The target is thioredoxin TrxC from Hyphomicrobiales.

Target sequence: MSGPTLFTCASCGRKNRAPEGKPLEAARCGVCKTPLFADHPADVDEATFKRIAGGDDLPVVVDVWAPWCGPCRTMAPAFAQAAETMKGRMRFIKVNADTAPGLMQAYGIQGIPTMLMFKGGTLVNRVSGALPAGQIVSWASQGA

Starting nanobody, numbered sequentially like the target: EVQLVESGGGLVQAGGSLRLSCVASGITLSDNVNAWYRQPPGNERDWVATIVRDVTYYADSVKGRFTVSRDNAKNTLYLQMNSLEPEDTATYYCWDFEAKIWGQGTLVTVSS

Here is the predicted structure of the unmutated complex.
């Protein structure tokens, strides 16, 4: 087993280290006390996305969405269900495309919803279009 | 050595049932993310079902007909396949997320 597992708090941006012998899914930020694995995926800004995707030890799954996007809203419950299923194994976050033009340009995202998967700061998988929860779990499992 | 070994495949008539088994050695399945995939002849590998702890997911094409389960005491993953159709003909593979390994596959042939 490698060294301590590091997470960036989606609420306050502080890096946290998972304590040994404690379930990762129960971990809380040492600063702001927010659960690091919330009941549903955190909606984060582009700066926080970069810190999480670039700095976290677990694989990170990102739902790039927008409020005006019907298929994005249809997928949202499925994404949350997949996040709950994989809690502690992967991290699930959401980024509003309207406020993340740098992300859209950097990864050439032309349609939403788009899911991106990062491992060790590197994009390792992507898929466009709304998927049901089982497909999200399957897709994320194969990328990790 | 870590291995997953599928069994239970064979020839069956449409409407019939089969139960596939995947026995793990060298790892403990426990609460792992385990899945069944299938590869129809001449086609790509398709997702069939996933189990994580006691939560299950199914591809739309198999919902209501297939059931994935796991017996941790026997370290075995199962796929119960009912109401089989010719379109279910494929080599079926089990998969373990934590070990990132595939089984060797077991062929299921469903005749009209």
């Amino acid at each position: 087993m490698s060294g301590p597992t590091l997470f960036t708090c989606a609420s306050c941006g502080r890096k946290n280290r998972a304590p040994e012998g404690k379930p990762l899914e129960a971990a809380r930020c040492g600063v702001c006390k927010t659960p690091l694995f919330a009941d549903h995926p955190a909606d984060v800004d582009e700066a926080t996305f970069k810190r999480i995707a670039g700095g976290d030890d677990l694989p990170v799954v990102v739902d790039v969405w927008a409020p005006w996007c019907g298929p994005c809203r249809t997928m949202a419950p499925a994404f949350a269900q997949a996040a709950e299923t994989m809690k502690g194994r992967m991290r699930f976050i959401k980024v509003n495309a309207d406020t993340a033009p740098g992300l859209m340009q950097a990864y050439g995202i032309q349609g939403i919803p788009t899911m991106l998967m990062f491992k060790g700061g590197t994009l390792v998988n992507r898929v466009s279009g709304a998927l049901p929860a089982g497909q999200i779990v399957s897709w994320a499992s194969q990328g990790a | 050595e870590v291995q997953l070994v599928e069994s239970g495949g064979g020839l069956v008539q449409a409407g019939g049932s089969l139960r596939l088994s995947c026995v793990a050695s060298g790892i403990t399945l426990s609460d792992n993310v385990n899945a069944w995939y299938r590869q129809p002849p001449g086609n790509e590998r398709d997702w069939v079902a996933t189990i994580v702890r006691d939560v299950t997911y199914y591809a739309d094409s198999v919902k209501g007909r297939f059931t994935v389960s796991r017996d941790n005491a026997k370290n075995t993953l199962y796929l119960q396949m009912n109401s089989l159709e010719p379109e279910d003909t494929a080599t079926y593979y089990c998969w373990d997320f934590e070990a990132k390994i595939w089984g060797q596959g077991t062929l299921v042939t469903v005749s009209s």

All structures and effects described here are computed predictions, not measurements, and real binding may differ.

## Step 1: Tyr57Arg

The first edit is Tyr57Arg, in the binder's CDR2. The tyrosine lies against target residues Gln81, Thr85, Ala133, Gly134 and Val137 and hydrogen-bonds to Thr85. In simulations of the complex, the variant binds far less favorably than the starting design, which remains the working design. No reliable binding mode emerges. A flexible, charged arginine probably cannot replace a flat ring spread over this uncharged helical surface.

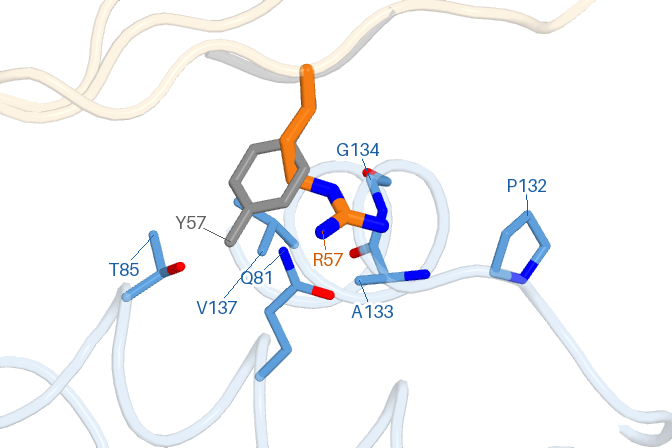
Tyr57Arg overlaid on the earlier pose near target Gln81, Thr85, Gly134 and Val137, with the old side chain gray, the new one orange and target residues blue. Dashes in these pictures mark polar contacts in a single prediction; a bond that most other predictions lack is treated as absent in the text.

## Step 2: Asn32Ser

Asn32Ser shortens a CDR1 side chain that only grazes target Arg89. The edit is predicted to help binding and joins the working design. Serine makes the same marginal contact, so the contacts do not explain the gain.

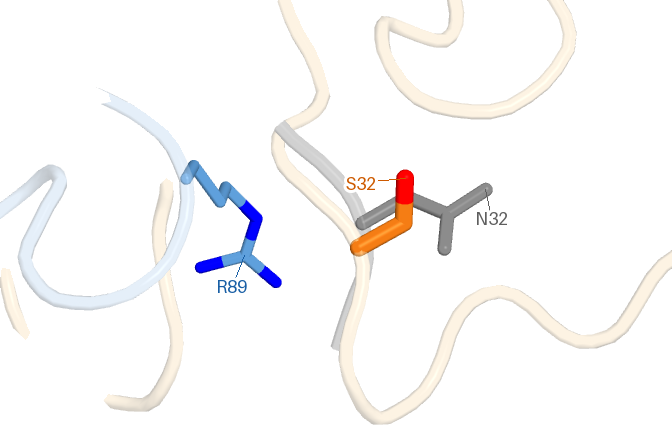
Asn32Ser beside target Arg89.

## Step 3: Lys100Gln

Lys100Gln removes a charge from CDR3, where the lysine rests on Ala144, the target's last residue. Carrying this edit, the binder forms a weaker predicted interaction than the working design, and lysine stays.

Glutamine only brushes target Lys119 and Gly143. Binder Trp95 gains a hydrogen bond to the backbone of target Ser141, but the binder's Tyr57, Phe97 and Trp102 lose their packing on target Gln81, Ala144 and Gln142, respectively. The shorter side chain seems to hold the end of the target less well in this setting.

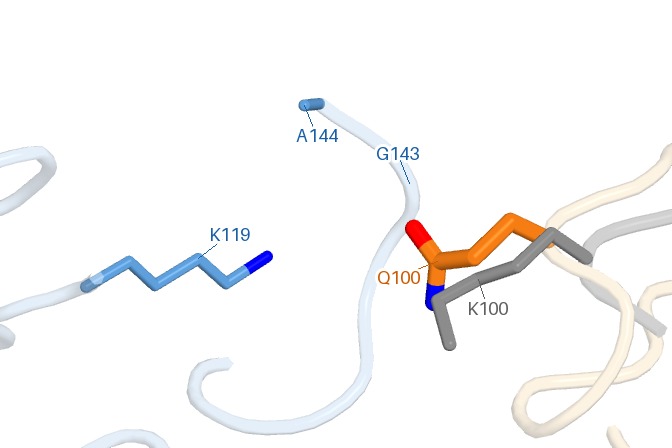
Lys100Gln with target Lys119, Gly143 and Ala144.

## Step 4: Lys100Val

Lys100Val puts a short, branched residue in place of the same lysine that contacts target Ala144. The computed change in binding is a large decrease, and the edit is discarded. The model cannot place the variant with confidence. Valine has neither the reach nor the polar tip of lysine, and either may matter here.

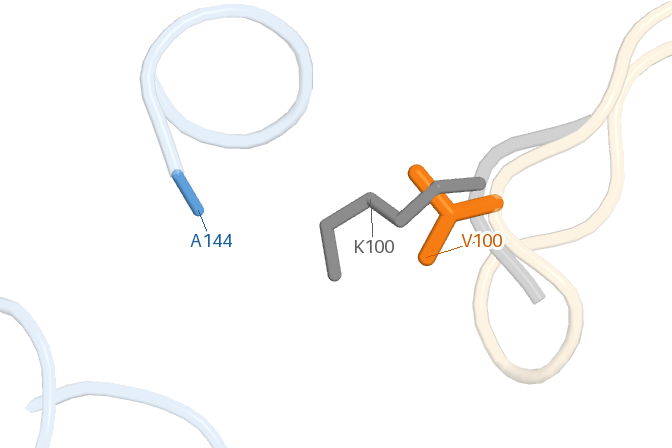
Lys100Val overlaid on the earlier pose beside target Ala144.

## Step 5: Phe97Ala

Phe97Ala removes a CDR3 ring that touches target Met86, Arg89, Met90, Ser141 and Ala144. The edit likely makes the nanobody a tighter binder, and it is carried forward.

Alanine retains just a faint contact with target Ser141, while other binder residues change partners on the target. Val33 moves from Arg89 to Ser141, Tyr37 shifts its packing from Gln142 to Ser138, and Trp47 trades Ser138 for Pro132. Despite its many contacts, the ring may have kept the surrounding surface from settling into a better fit.

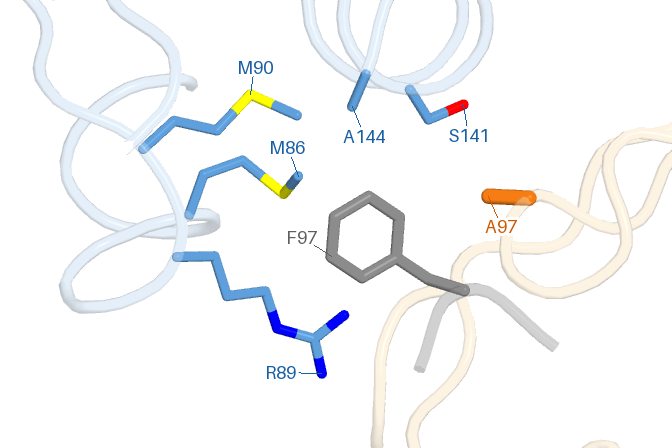
Phe97Ala with target Met86, Arg89, Met90, Ser141 and Ala144.

## Step 6: Thr50Gln

Thr50Gln lengthens a CDR2 residue that hydrogen-bonds to the backbone of target Gly134 and sits against Gly134 and Val137. With this edit, the binder is expected to bind much less strongly, so threonine stays. No dependable pose is found. Glycine lets a partner approach the helix closely, and glutamine probably fits that space poorly compared with threonine's compact pairing of hydroxyl and methyl groups.

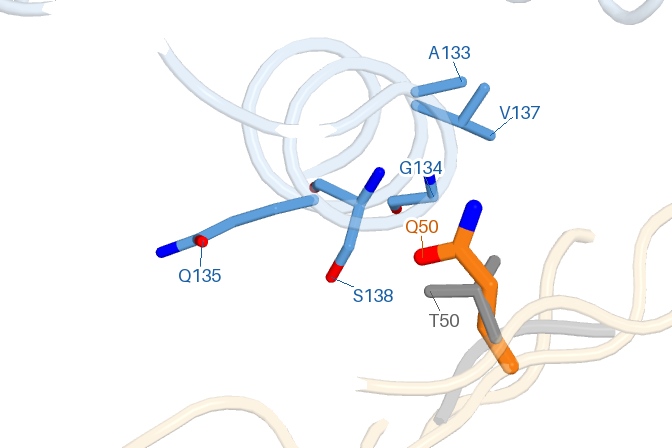
Thr50Gln overlaid on the earlier pose near target Gly134, Val137 and Ser138.

## Step 7: Val55Ile

Val55Ile adds one carbon to a CDR2 residue in slight contact with target Thr85. In simulations, the variant binds about as favorably as the working design and is not adopted. Isoleucine touches Thr85 just as lightly, suggesting that this position is too peripheral for the extra carbon to matter.

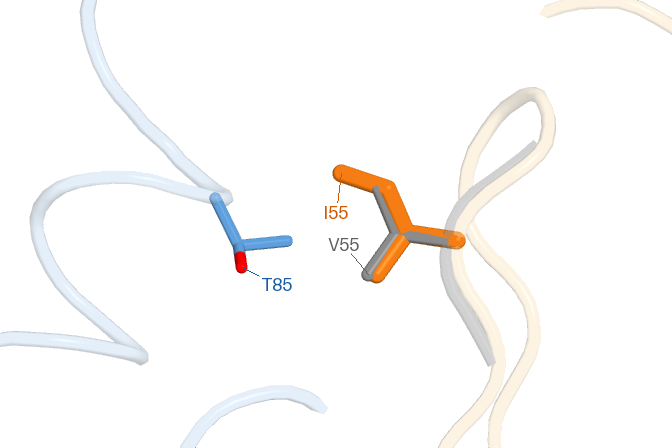
Val55Ile beside target Thr85.

## Step 8: Ala35Ile and Thr50Tyr

Two edits add bulk together. Ala35Ile replaces a CDR1 residue that skims target Ser138, and Thr50Tyr replaces the threonine that meets target Gly134 and Val137. The pair is predicted to hurt binding severely, and neither edit is kept. The complex has no trustworthy pose. Crowding against the target helix is plausible, but this variant cannot show which edit is responsible.

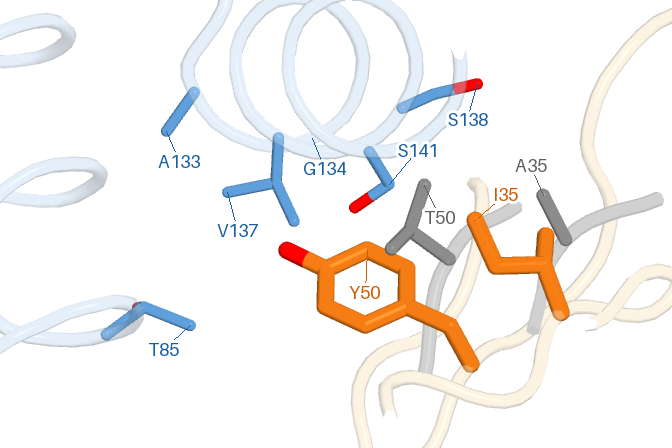
Ala35Ile and Thr50Tyr with target Gly134, Val137, Ser138 and Ser141.

## Step 9: Thr50Tyr

Thr50Tyr now appears alone, again replacing the threonine bonded to the backbone of target Gly134. The modelled interaction is far weaker than that of the working design, which is unchanged. Once more the binder finds no convincing placement. Tyrosine is thus enough to cause a large predicted loss, probably because its ring cannot occupy threonine's niche. The effect of Ala35Ile remains unknown.

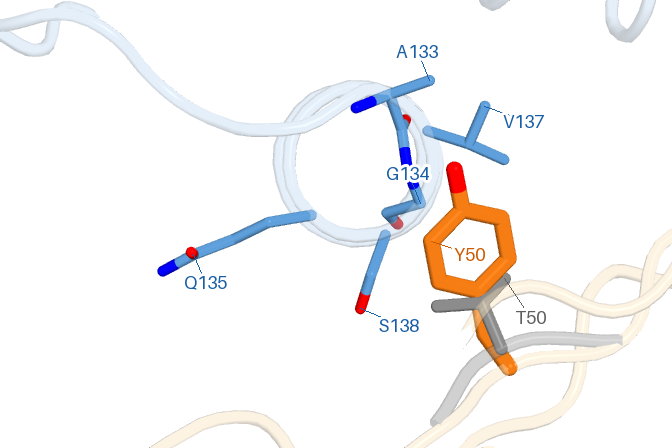
Thr50Tyr overlaid on the earlier pose near target Gly134, Val137 and Ser138.

## Step 10: Lys100Arg

Lys100Arg preserves the positive charge. In the current working design, the lysine contacts target Ala144, hydrogen-bonds to its backbone and lies near the like charge of target Lys119. Computed binding is essentially unchanged, and lysine is retained.

Arginine reproduces all of these contacts, and binder Tyr57 adds a hydrogen bond to target Gln81 without evident benefit. The two long, basic side chains appear interchangeable here.

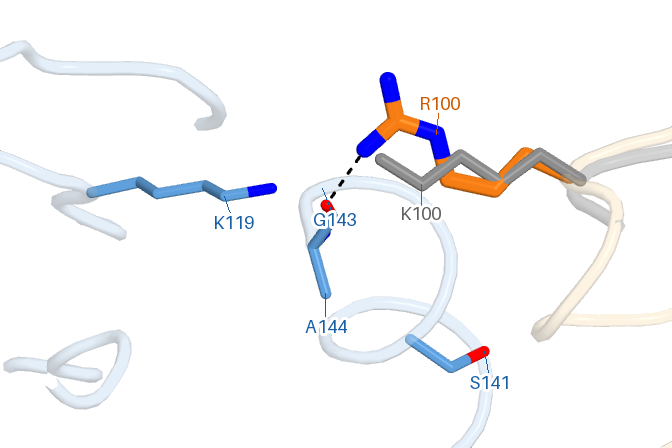
Lys100Arg with target Lys119, Ser141, Gly143 and Ala144.

## Step 11: Val52Leu

Val52Leu enlarges a CDR2 residue that leans on target Thr85. The edit likely leaves the binder neither tighter nor looser, and valine stays.

Leucine reaches target Arg89 as well as Thr85, and binder Asp31 gains a salt bridge with Arg89. However, binder Arg53 loses its hydrogen bond to the Thr85 backbone. These gains and losses may cancel.

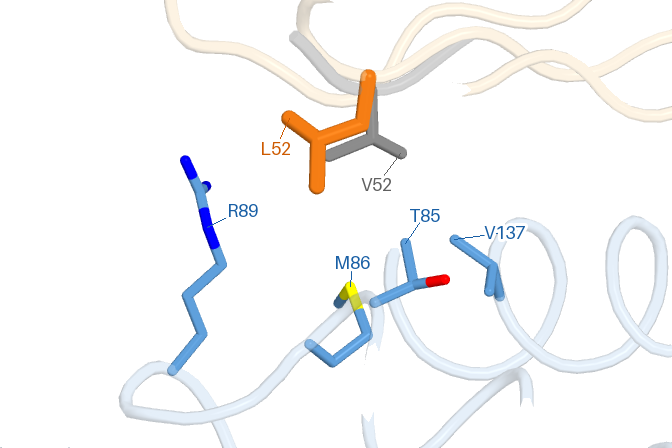
Val52Leu with target Thr85, Met86, Arg89 and Val137.

## Step 12: Thr50Asn

Thr50Asn substitutes a polar residue of similar size for the threonine that both bonds to target Gly134 and fits against Gly134 and Val137. So edited, the binder is expected to bind much less strongly, and the edit is dropped.

Asparagine keeps the backbone hydrogen bond but loses the packing. Binder Tyr37 and Trp47 also lose their packing on target Ser138 and Pro132, respectively, and binder Trp95 loses its hydrogen bond to target Ser141. The bond to Gly134 therefore seems insufficient without threonine's shape, which may also seat the neighboring residues.

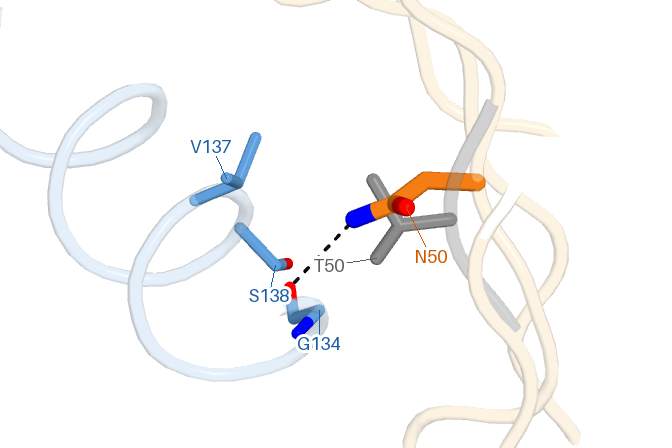
Thr50Asn with target Gly134, Val137 and Ser138.

## Step 13: Thr50Asp

Thr50Asp places a negative charge where threonine contacts target Gly134 and Val137. In simulations, the variant binds far less favorably than the working design and is set aside. Its position on the target is unresolved. Like the other replacements, aspartate lacks threonine's branch next to the backbone, and burying its charge probably adds a further cost.

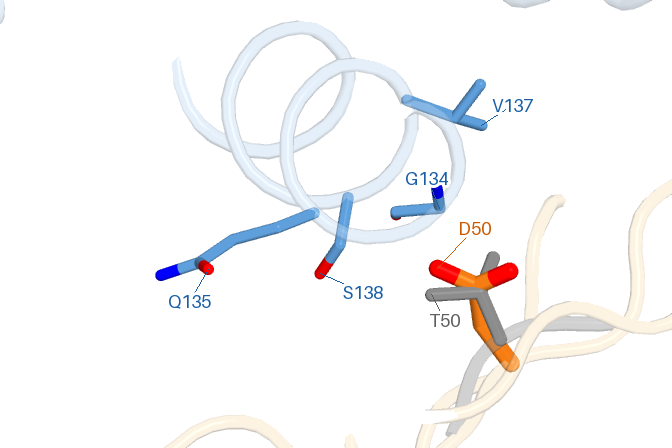
Thr50Asp overlaid on the earlier pose near target Gly134, Val137 and Ser138.

## Step 14: Val33Asp and Lys100Arg

Val33Asp changes a CDR1 residue nestled against target Met86, Val137 and Ser141, while Lys100Arg replaces the lysine at target Ala144. Together they are predicted to hurt binding greatly, and the working design stands.

Aspartate forms a salt bridge with target Arg89 and both touches and hydrogen-bonds to Ser141, but gives up Met86 and Val137. Arginine keeps the backbone bond to Ala144 without packing against it. Binder Tyr37 loses its packing on target Ser138, and binder Trp95 its bond to Ser141. Since Lys100Arg alone is about neutral, Val33Asp is the likely cause. The new polar contacts apparently do not repay the loss of hydrophobic ones.

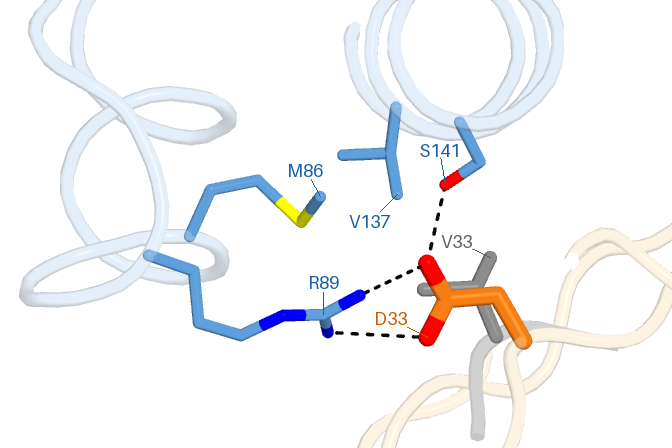
Val33Asp with target Met86, Arg89, Val137 and Ser141.

## Step 15: Ser32Trp and Lys100Gln

Ser32Trp replaces the serine that scarcely reaches target Arg89, and Lys100Gln replaces the lysine bonded to target Ala144 and close to Lys119. Carrying both edits, the binder forms a stronger predicted interaction, and both enter the working design.

Tryptophan lies against target Met86 and Arg89. Glutamine leaves Ala144, hydrogen-bonds to the backbone of target Ser141 and removes the like-charge pairing with Lys119. Elsewhere in the binder, Glu98 gains a salt bridge with target Arg89, Arg53 is no longer close to that positive charge, and Val33 loses contact with target Met86.

The broad ring and the relief of repulsion could both contribute. Lys100Gln alone weakens predicted binding in step 3, but that design still has Phe97, so neither edit can be credited separately.

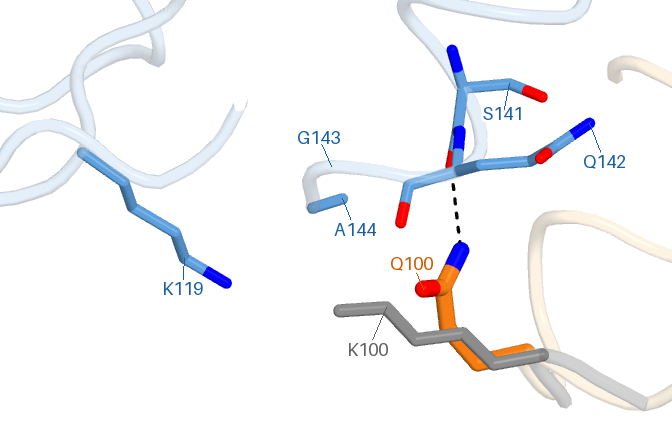
Lys100Gln with target Lys119, Ser141, Gln142 and Ala144.

## The final design

The best design overall is that of step 15: EVQLVESGGGLVQAGGSLRLSCVASGITLSDWVNAWYRQPPGNERDWVATIVRDVTYYADSVKGRFTVSRDNAKNTLYLQMNSLEPEDTATYYCWDAEAQIWGQGTLVTVSS

It differs from the start by Asn32Trp, Phe97Ala and Lys100Gln. It is predicted to bind far better, with a confidently modelled interface.

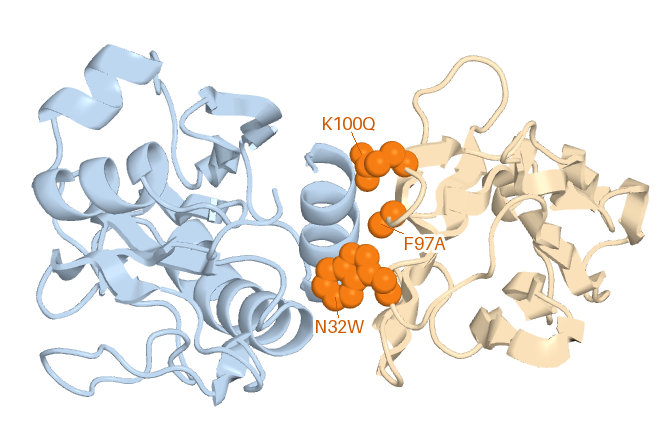
The final complex, with the target pale blue, the binder pale orange and side chains that differ from the start as orange spheres.

## What the target wants from a binder

The predictions favor a close fit to the target's helical surface from Gln81 to Met86 and from Ala133 to Gln142, together with the loop residue Arg89. At binder position 50 they favor threonine, which both bonds to the target's Gly134 backbone and packs against Val137. They also favor tyrosine at 57, across target Gln81, Thr85 and Gly134, and a small hydrophobic residue at 33, against target Val137. The binder's Tyr37, Trp47, Trp95 and Trp102 line the target from Pro132 to Gln142, and Glu98 pairs with target Arg89, though none of these is tested by an edit.

At binder position 97, alanine is favored over phenylalanine. Tryptophan at 32, covering target Met86 and Arg89, is favored in combination with glutamine at 100. Without that tryptophan, position 100 does best with lysine or arginine. Positions 52 and 55 tolerate slightly larger aliphatic residues with no predicted gain.

The predictions argue against glutamine, tyrosine, asparagine or aspartate at 50, arginine at 57 and valine at 100. They also disfavor aspartate at 33, even though it offers a salt bridge.